User: How does this 68-residue minibinder sit on its target, a metal-binding protein from Alphaproteobacteria?

Target: MPRIVICKTCQPAPDADPDPKTDFVDADGFVRQLGTALDQAELPETFEITQVDCMGSCSDPTSVALQGTGRASYLFAGLSAHRDIDDIIATCREYLNAPDGWIEDARGCGRLRFCLKARIPAL

Starting design: GPSEKLVERAEELLEAILKNFPGVWASFDPEEKRGAVNIPNDPDGPARVAKSAEESVKLFEETIKRLQ

Predicted complex (target, then binder):
Amino acid sequence: MPRIVICKTCQPAPDADPDPKTDFVDADGFVRQLGTALDQAELPETFEITQVDCMGSCSDPTSVALQGTGRASYLFAGLSAHRDIDDIIATCREYLNAPDGWIEDARGCGRLRFCLKARIPAL
Amino acid sequence: GPSEKLVERAEELLEAILKNFPGVWASFDPEEKRGAVNIPNDPDGPARVAKSAEESVKLFEETIKRLQ
């Protein structure tokens, strides 16, 4: 069962200018928007969405992780619910299609291909 | 033009990386001219991101050199 993990303690950058494409959305808002998009996406498997305190990248908000039993784990940072939901969905599709969740050709991951902070092999 | 040649070179190098070095995360965006690579167990850190076609070519050439 794969999971999307959203950092609930990420805060907006202190000097960020207002920008509708990058405005901060808190974890509850992120979960709601992502959940709606997942329901519409018809992925081959259902992702569970959870929130956790900190994954070590709160200086680059918002942090989102992918994990699943028998699959690789990923940490992405600098994501915005306003602009990145579709690319998160695309990355979830690549994750499900890749053997053991190990994505090599990241061209299908949209902006997330530039946001990768950790990639951990499946156990 | 010269920018188009750099984009073509970056795409050739990306294909070579994906074909010859299993385990590497890699991509290149020809419109934004940005490349990215993550090599497993790289002591110099996680993913590297280039912000131009020229930087992407240098990143991919360095990646191939390290993995040969």

Reply: Every structure and binding outcome here is predicted rather than measured. The binder's first strand pairs with a target loop, Ala26 making backbone hydrogen bonds to target Glu104 and Ala106. Binder Trp25 lies among target Tyr74, Phe76, Ile103, Ala106, Arg113, Leu116 and Arg119. Binder Arg34, Ala36 and Val49 gather around target Phe114, while binder Glu15 and Asp29 form salt bridges with target Arg107 and Arg113, respectively. This design is the parent sequence until a candidate improves on it.

User: Are R34W, A36D and A47L tolerated without loss of affinity?

Reply: No, predicted affinity falls sharply. In the parent, binder Arg34 and Ala36 touch target Phe114, and binder Ala47 meets target Leu116. The candidate has no reliable placement. Burying aspartate against an aromatic ring could be costly, but the replacements are not separated.

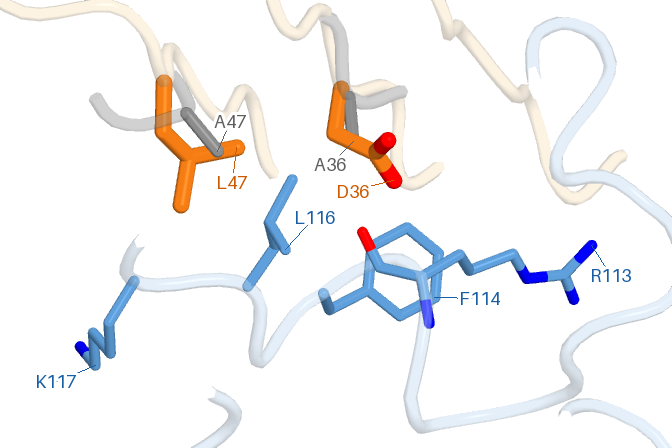
A36D and A47L overlaid on the parent's pose near target Phe114 and Leu116, with old side chains gray, new ones orange and target residues blue. Throughout, dashed lines are the polar contacts of just the one model drawn; the discussion ignores those that don't recur across predictions.

User: Do F28Y, P40G, P46L and V49L give the target a stronger partner?

Reply: No, a much weaker one is predicted, with no settled binding position. The binder's loop residues Pro40 and Pro46 normally rest against target Trp102 and Lys117. Removing both rigid rings may loosen that loop, and leucine at 49 may crowd target Phe114.

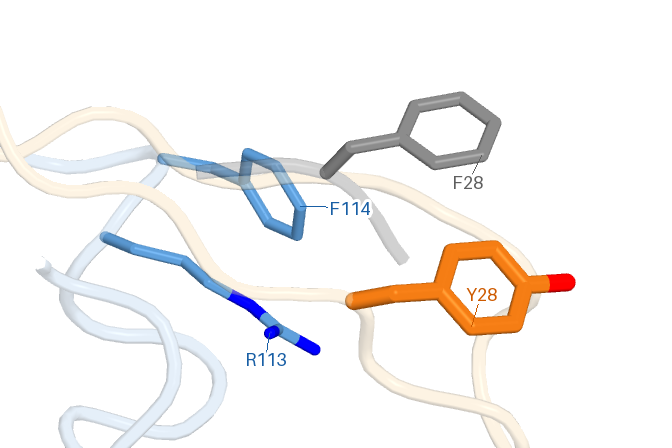
F28Y on the parent's pose, beside target Arg113 and Phe114.

User: Report the expected outcome of A47P.

Reply: Binding is likely much impaired. The binder's loop alanine touches target Leu116, but with proline the complex becomes uncertain. Proline restricts the backbone, perhaps unfavorably in this sequence; the contacts alone do not explain it.

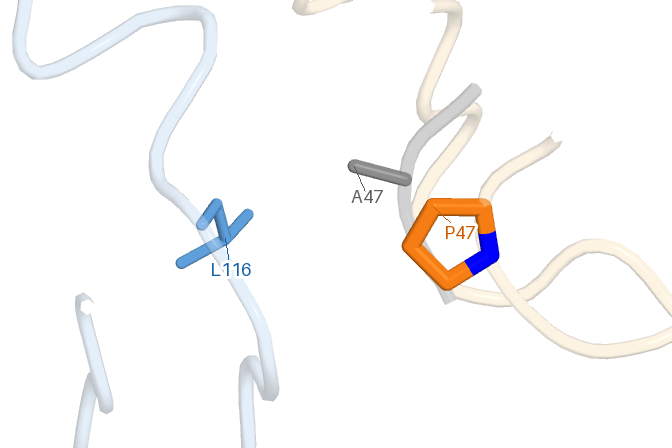
A47P beside target Leu116.

User: What do L14Y, L18E, F28W and R34A do to binding?

Reply: They greatly weaken predicted binding. The binder's helix residues Leu14 and Leu18 ordinarily lean on target Arg107 and Asp105. No dependable arrangement emerges, but glutamate at 18 might repel that aspartate, and alanine at 34 would offer target Phe114 less surface.

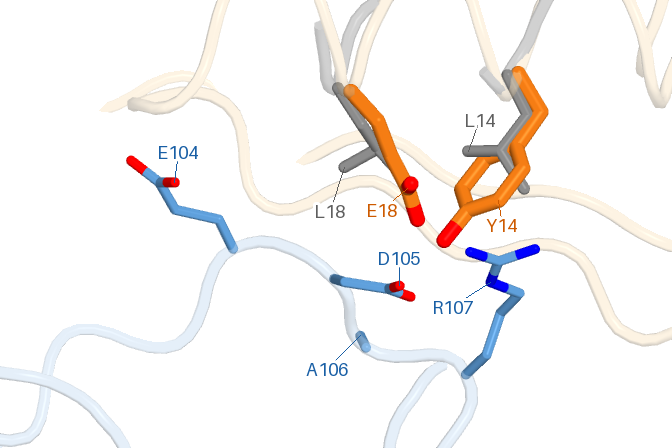
L18E and L14Y on the parent's pose, near target Asp105 and Arg107.

User: Can the binder take E8K, W25F, F28Y and N38Q without losing affinity?

Reply: Yes, and predicted affinity even improves, making this the parent sequence. Binder Phe25 gives up target Tyr74 and Phe76 but keeps tryptophan's other partners. Binder Gln38 preserves the hydrogen bonds to target Arg119, while binder Tyr28 still only grazes the target and Lys8 makes no lasting contact. Elsewhere, binder Ser27 loses its packing against target Arg113, and binder Ala47 gains a backbone hydrogen bond with target Leu116. The smaller ring may let the binder settle better, though no single replacement can take credit.

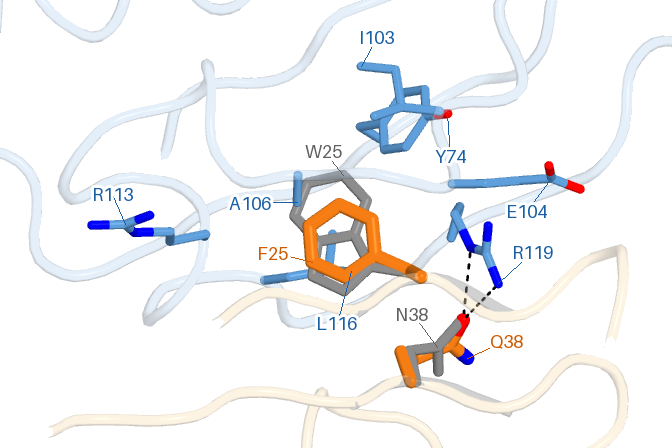
W25F and N38Q among target Tyr74, Ile103, Leu116 and Arg119.

User: Is a candidate with D29E, R34L and A47S a stronger partner?

Reply: No, it is modelled as far weaker and cannot be placed reliably. Glutamate keeps the charge of binder Asp29, but its extra length may misalign the salt bridge to target Arg113. The changes beside target Phe114 and Leu116 could equally be responsible.

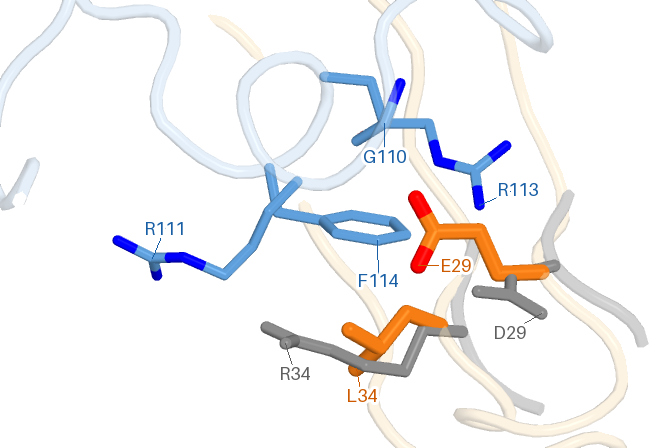
D29E and R34L on the parent's pose, near target Arg113 and Phe114.

User: What outcome is expected for P46I?

Reply: Binding is likely severely impaired. Binder Pro46 lies against target Lys117, whereas the isoleucine version finds no convincing fit. Both residues are nonpolar, which suggests that proline's control of loop shape matters here.

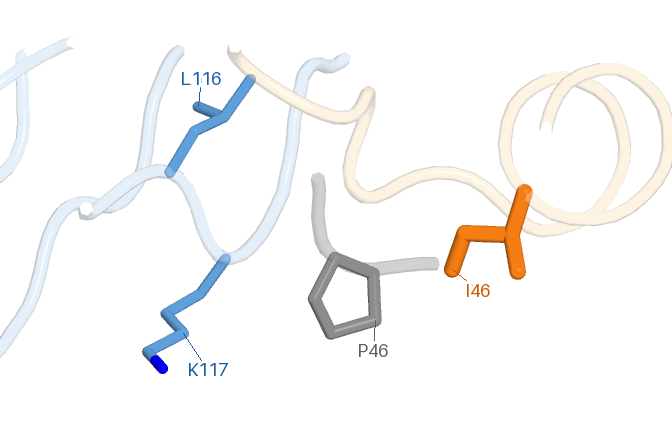
P46I on the parent's pose, beside target Leu116 and Lys117.

User: How do L14D, G23W, R34Y and A47W affect binding?

Reply: They weaken predicted binding drastically, leaving the new contacts unresolved. In the parent, the backbone of binder Gly23 hydrogen-bonds to target Trp102, Glu104 and Arg119. Tryptophan may not fit so close an approach, although the other replacements also alter contact positions.

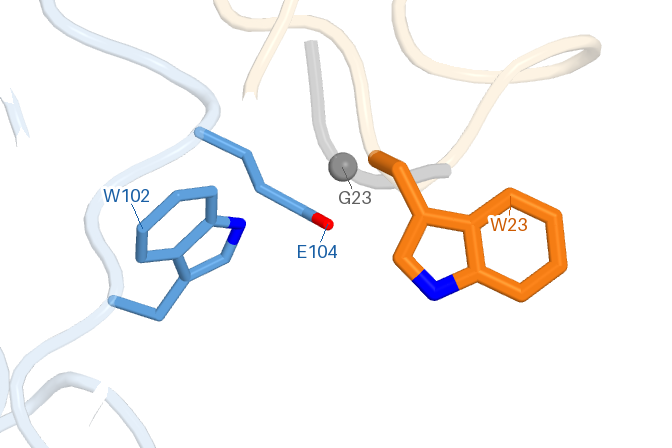
G23W on the parent's pose, near target Trp102 and Glu104.

User: Is G23E tolerated on its own?

Reply: No, much of the predicted affinity is lost, and no clear binding mode remains. This isolates binder Gly23. A side chain may obstruct its backbone hydrogen bonds or strain the loop, and a negative one may also repel target Glu104.

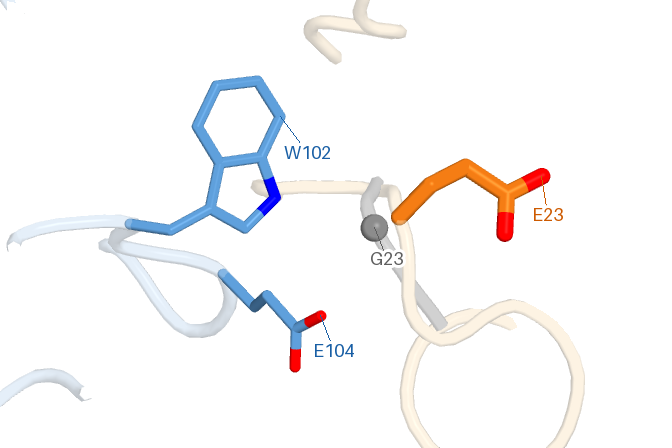
G23E on the parent's pose, beside target Trp102 and Glu104.

User: Does A47P make the current parent sequence a stronger partner?

Reply: Yes, a stronger one is predicted, and it is carried forward. Binder Pro47 loses alanine's backbone hydrogen bond but touches both target Leu116 and Lys117, taking over the latter from binder Pro46. Binder Ser27 gains packing and a hydrogen bond with target Arg113, and binder Asp29 reaches target Phe114. The same replacement fares badly in the starting design, so the intervening changes presumably let the loop accommodate the ring.

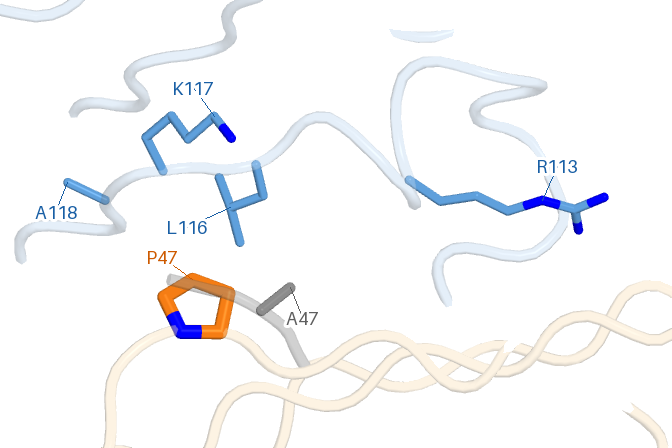
A47P near target Arg113, Leu116 and Lys117.

User: Give the expected outcome of K8E, P40N and P47F.

Reply: Binding is likely far poorer. Binder Asn40 still touches target Trp102 and adds a hydrogen bond to target Arg119, while position 8 stays out of contact. However, binder Phe47 keeps only target Leu116, and binder Ser27 loses its hydrogen bond. The added bond may not repay the loss of two loop-stiffening prolines.

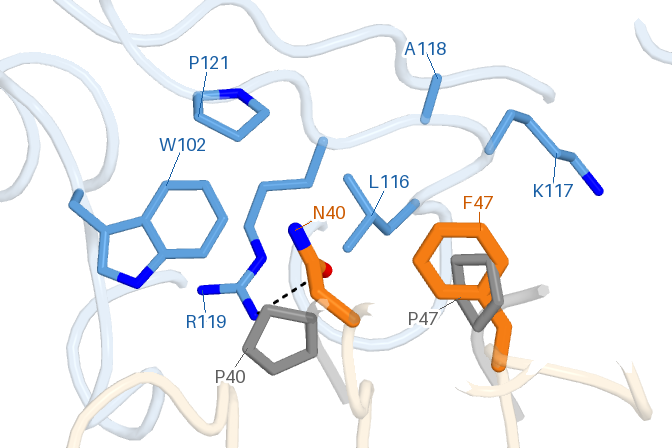
P47F and P40N near target Trp102, Leu116, Lys117 and Arg119.

User: What happens to binding with F25H, S27P, D29N and R34E?

Reply: It weakens greatly in the prediction, with no trustworthy complex. Several causes are plausible: histidine brings polarity beside target Ile103 and Leu116, proline can disrupt the first strand, and asparagine lacks the charge that pairs with target Arg113.

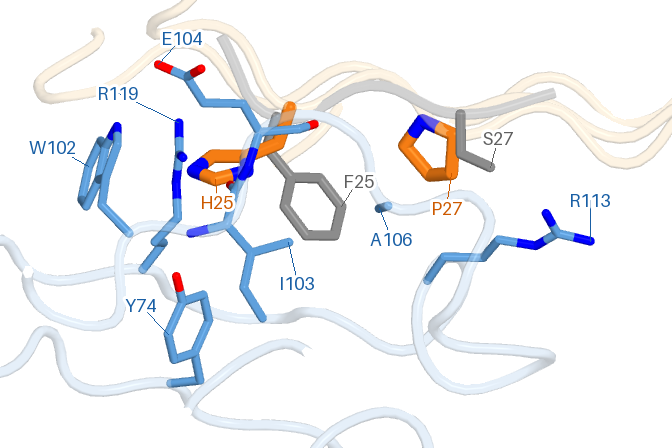
F25H and S27P on the parent's pose, near target Ile103, Ala106 and Arg113.

User: Does affinity survive S27E, Q38N and V49A?

Reply: No, computed affinity drops steeply and the placement is uncertain. Binder Ser27 fits against target Ala106, Arg107 and Arg113, where glutamate may be too large despite its complementary charge. Shortening binder residues 38 and 49 could also loosen packing on target Leu116 and Phe114.

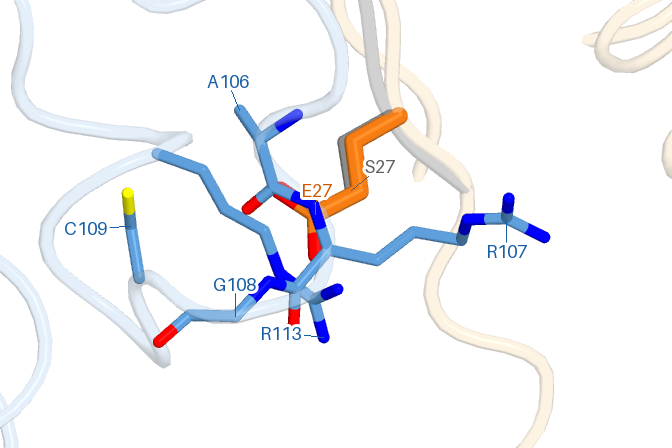
S27E on the parent's pose, near target Ala106, Arg107 and Arg113.

User: Would F25M, I39V and K51D give the target a stronger partner?

Reply: Yes, a stronger one by prediction, and this becomes the parent sequence. Binder Met25 keeps target Ile103, Ala106, Leu116 and Arg119, adds Tyr74 and Glu104, and releases Arg113. Binder Ser27 also lets go of that arginine. Positions 39 and 51 have no persistent target contact before or after. Flexible methionine may follow the pocket better than a flat ring, but indirect help from the other replacements remains possible.

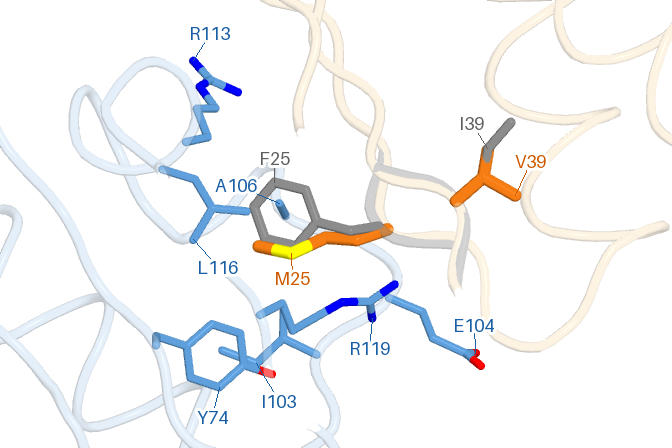
F25M and I39V with target Tyr74, Ile103, Glu104 and Leu116.

User: How are L18I, M25R, R34K and P40L expected to compare with that parent?

Reply: Binding is likely heavily impaired, and the interface is unresolved. Arginine at 25 would put a charge into methionine's largely nonpolar pocket, a plausible penalty. The binder's contacts with target Asp105, Phe114 and Trp102 may suffer too.

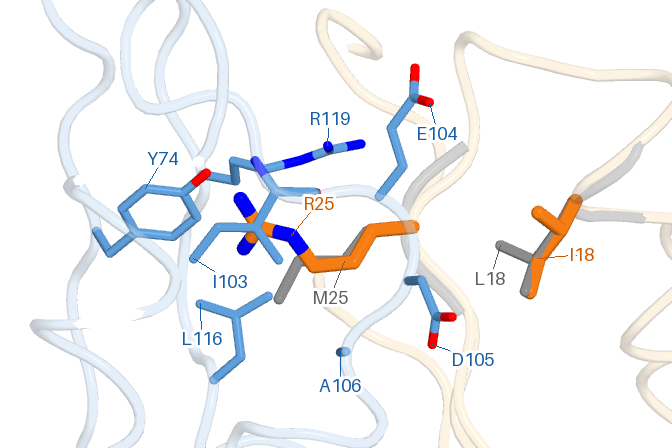
M25R and L18I on the parent's pose, near target Tyr74, Ile103 and Asp105.

User: What do E15W, V24Y and A36F do to binding?

Reply: They sharply weaken modelled binding, with no credible docking. Replacing binder Glu15 removes the charge paired with target Arg107, and a ring at 36 may collide with target Phe114. Binder Val24 only brushes the target, so its part is harder to judge.

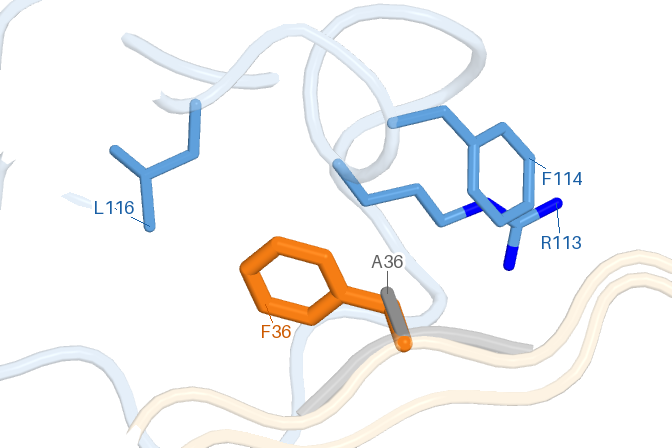
A36F on the parent's pose, near target Arg113, Phe114 and Leu116.

User: Are A26E, R34S and P40I tolerated?

Reply: No, a large loss of affinity is predicted, and the binder's position is unclear. Binder Ala26 pairs with the target's backbone, so glutamate there might face repulsion from target Glu104 and Asp105. The other replacements could disturb packing on target Phe114 and Trp102.

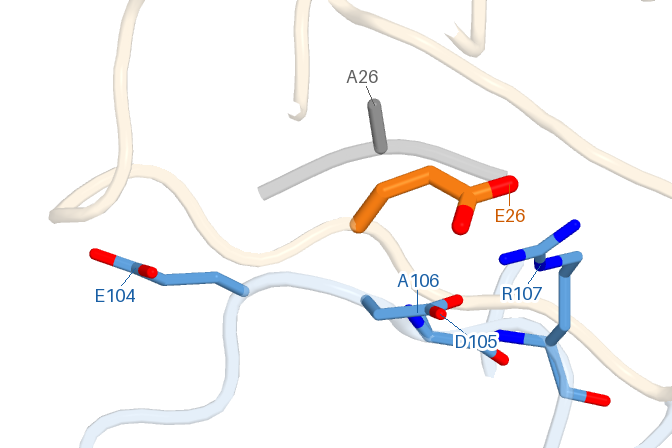
A26E on the parent's pose, beside target Glu104, Asp105 and Ala106.

User: Do V24K, D29S and V49I make a stronger partner?

Reply: No, a far weaker one is expected, without a well-defined complex. Serine cannot reproduce binder Asp29's salt bridge to target Arg113. Lysine near target Arg119 and extra bulk against target Phe114 may add to the cost.

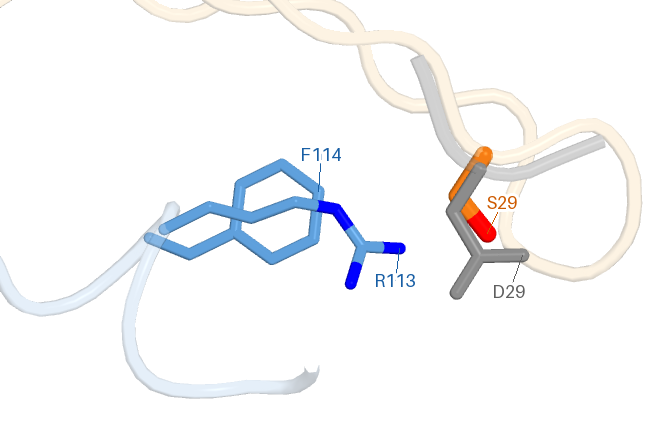
D29S beside target Arg113 and Phe114.

User: Which design is best overall?

Reply: The candidate that combines E8K, W25M, F28Y, N38Q, I39V, A47P and K51D relative to the start. It is predicted to bind far better than the starting design, with a confidently modelled interface.

Final design: GPSEKLVKRAEELLEAILKNFPGVMASYDPEEKRGAVQVPNDPDGPPRVADSAEESVKLFEETIKRLQ

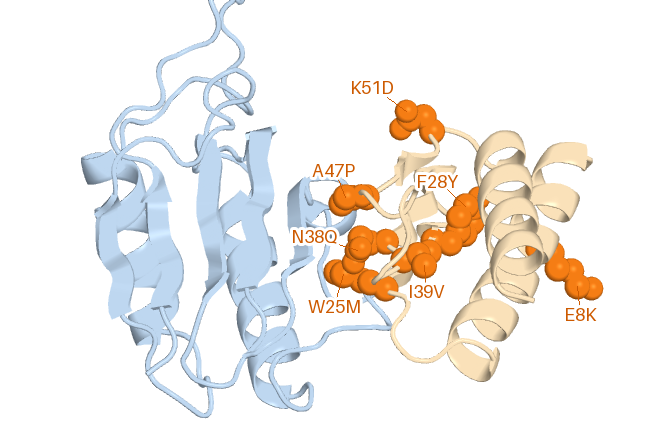
The final complex, with the target pale blue, the binder pale orange and side chains that differ from the start as orange spheres.

User: What does this target want from a binder?

Reply: The predictions favor close backbone hydrogen bonding through binder Gly23 and Ala26, with a nonpolar side chain at 25, methionine in the best design, against target Tyr74, Ile103 and Leu116. The favored designs keep acidic binder residues at 15 and 29 opposite target Arg107 and Arg113, leucines at 14 and 18, and a small serine at 27. They surround target Phe114 with binder Arg34, Ala36 and Val49, and offer target Arg119 an amide at 38. Prolines at 40 and 46 suit the binder's loop, while proline at 47 depends on the surrounding sequence.

The clearest replacements to avoid are G23E and P46I, each unfavorable alone in the parent where it is tried. Charge at 25 or 26, bulk or charge at 36, and loss of the salt bridges also look unfavorable, though that evidence comes only from combined replacements.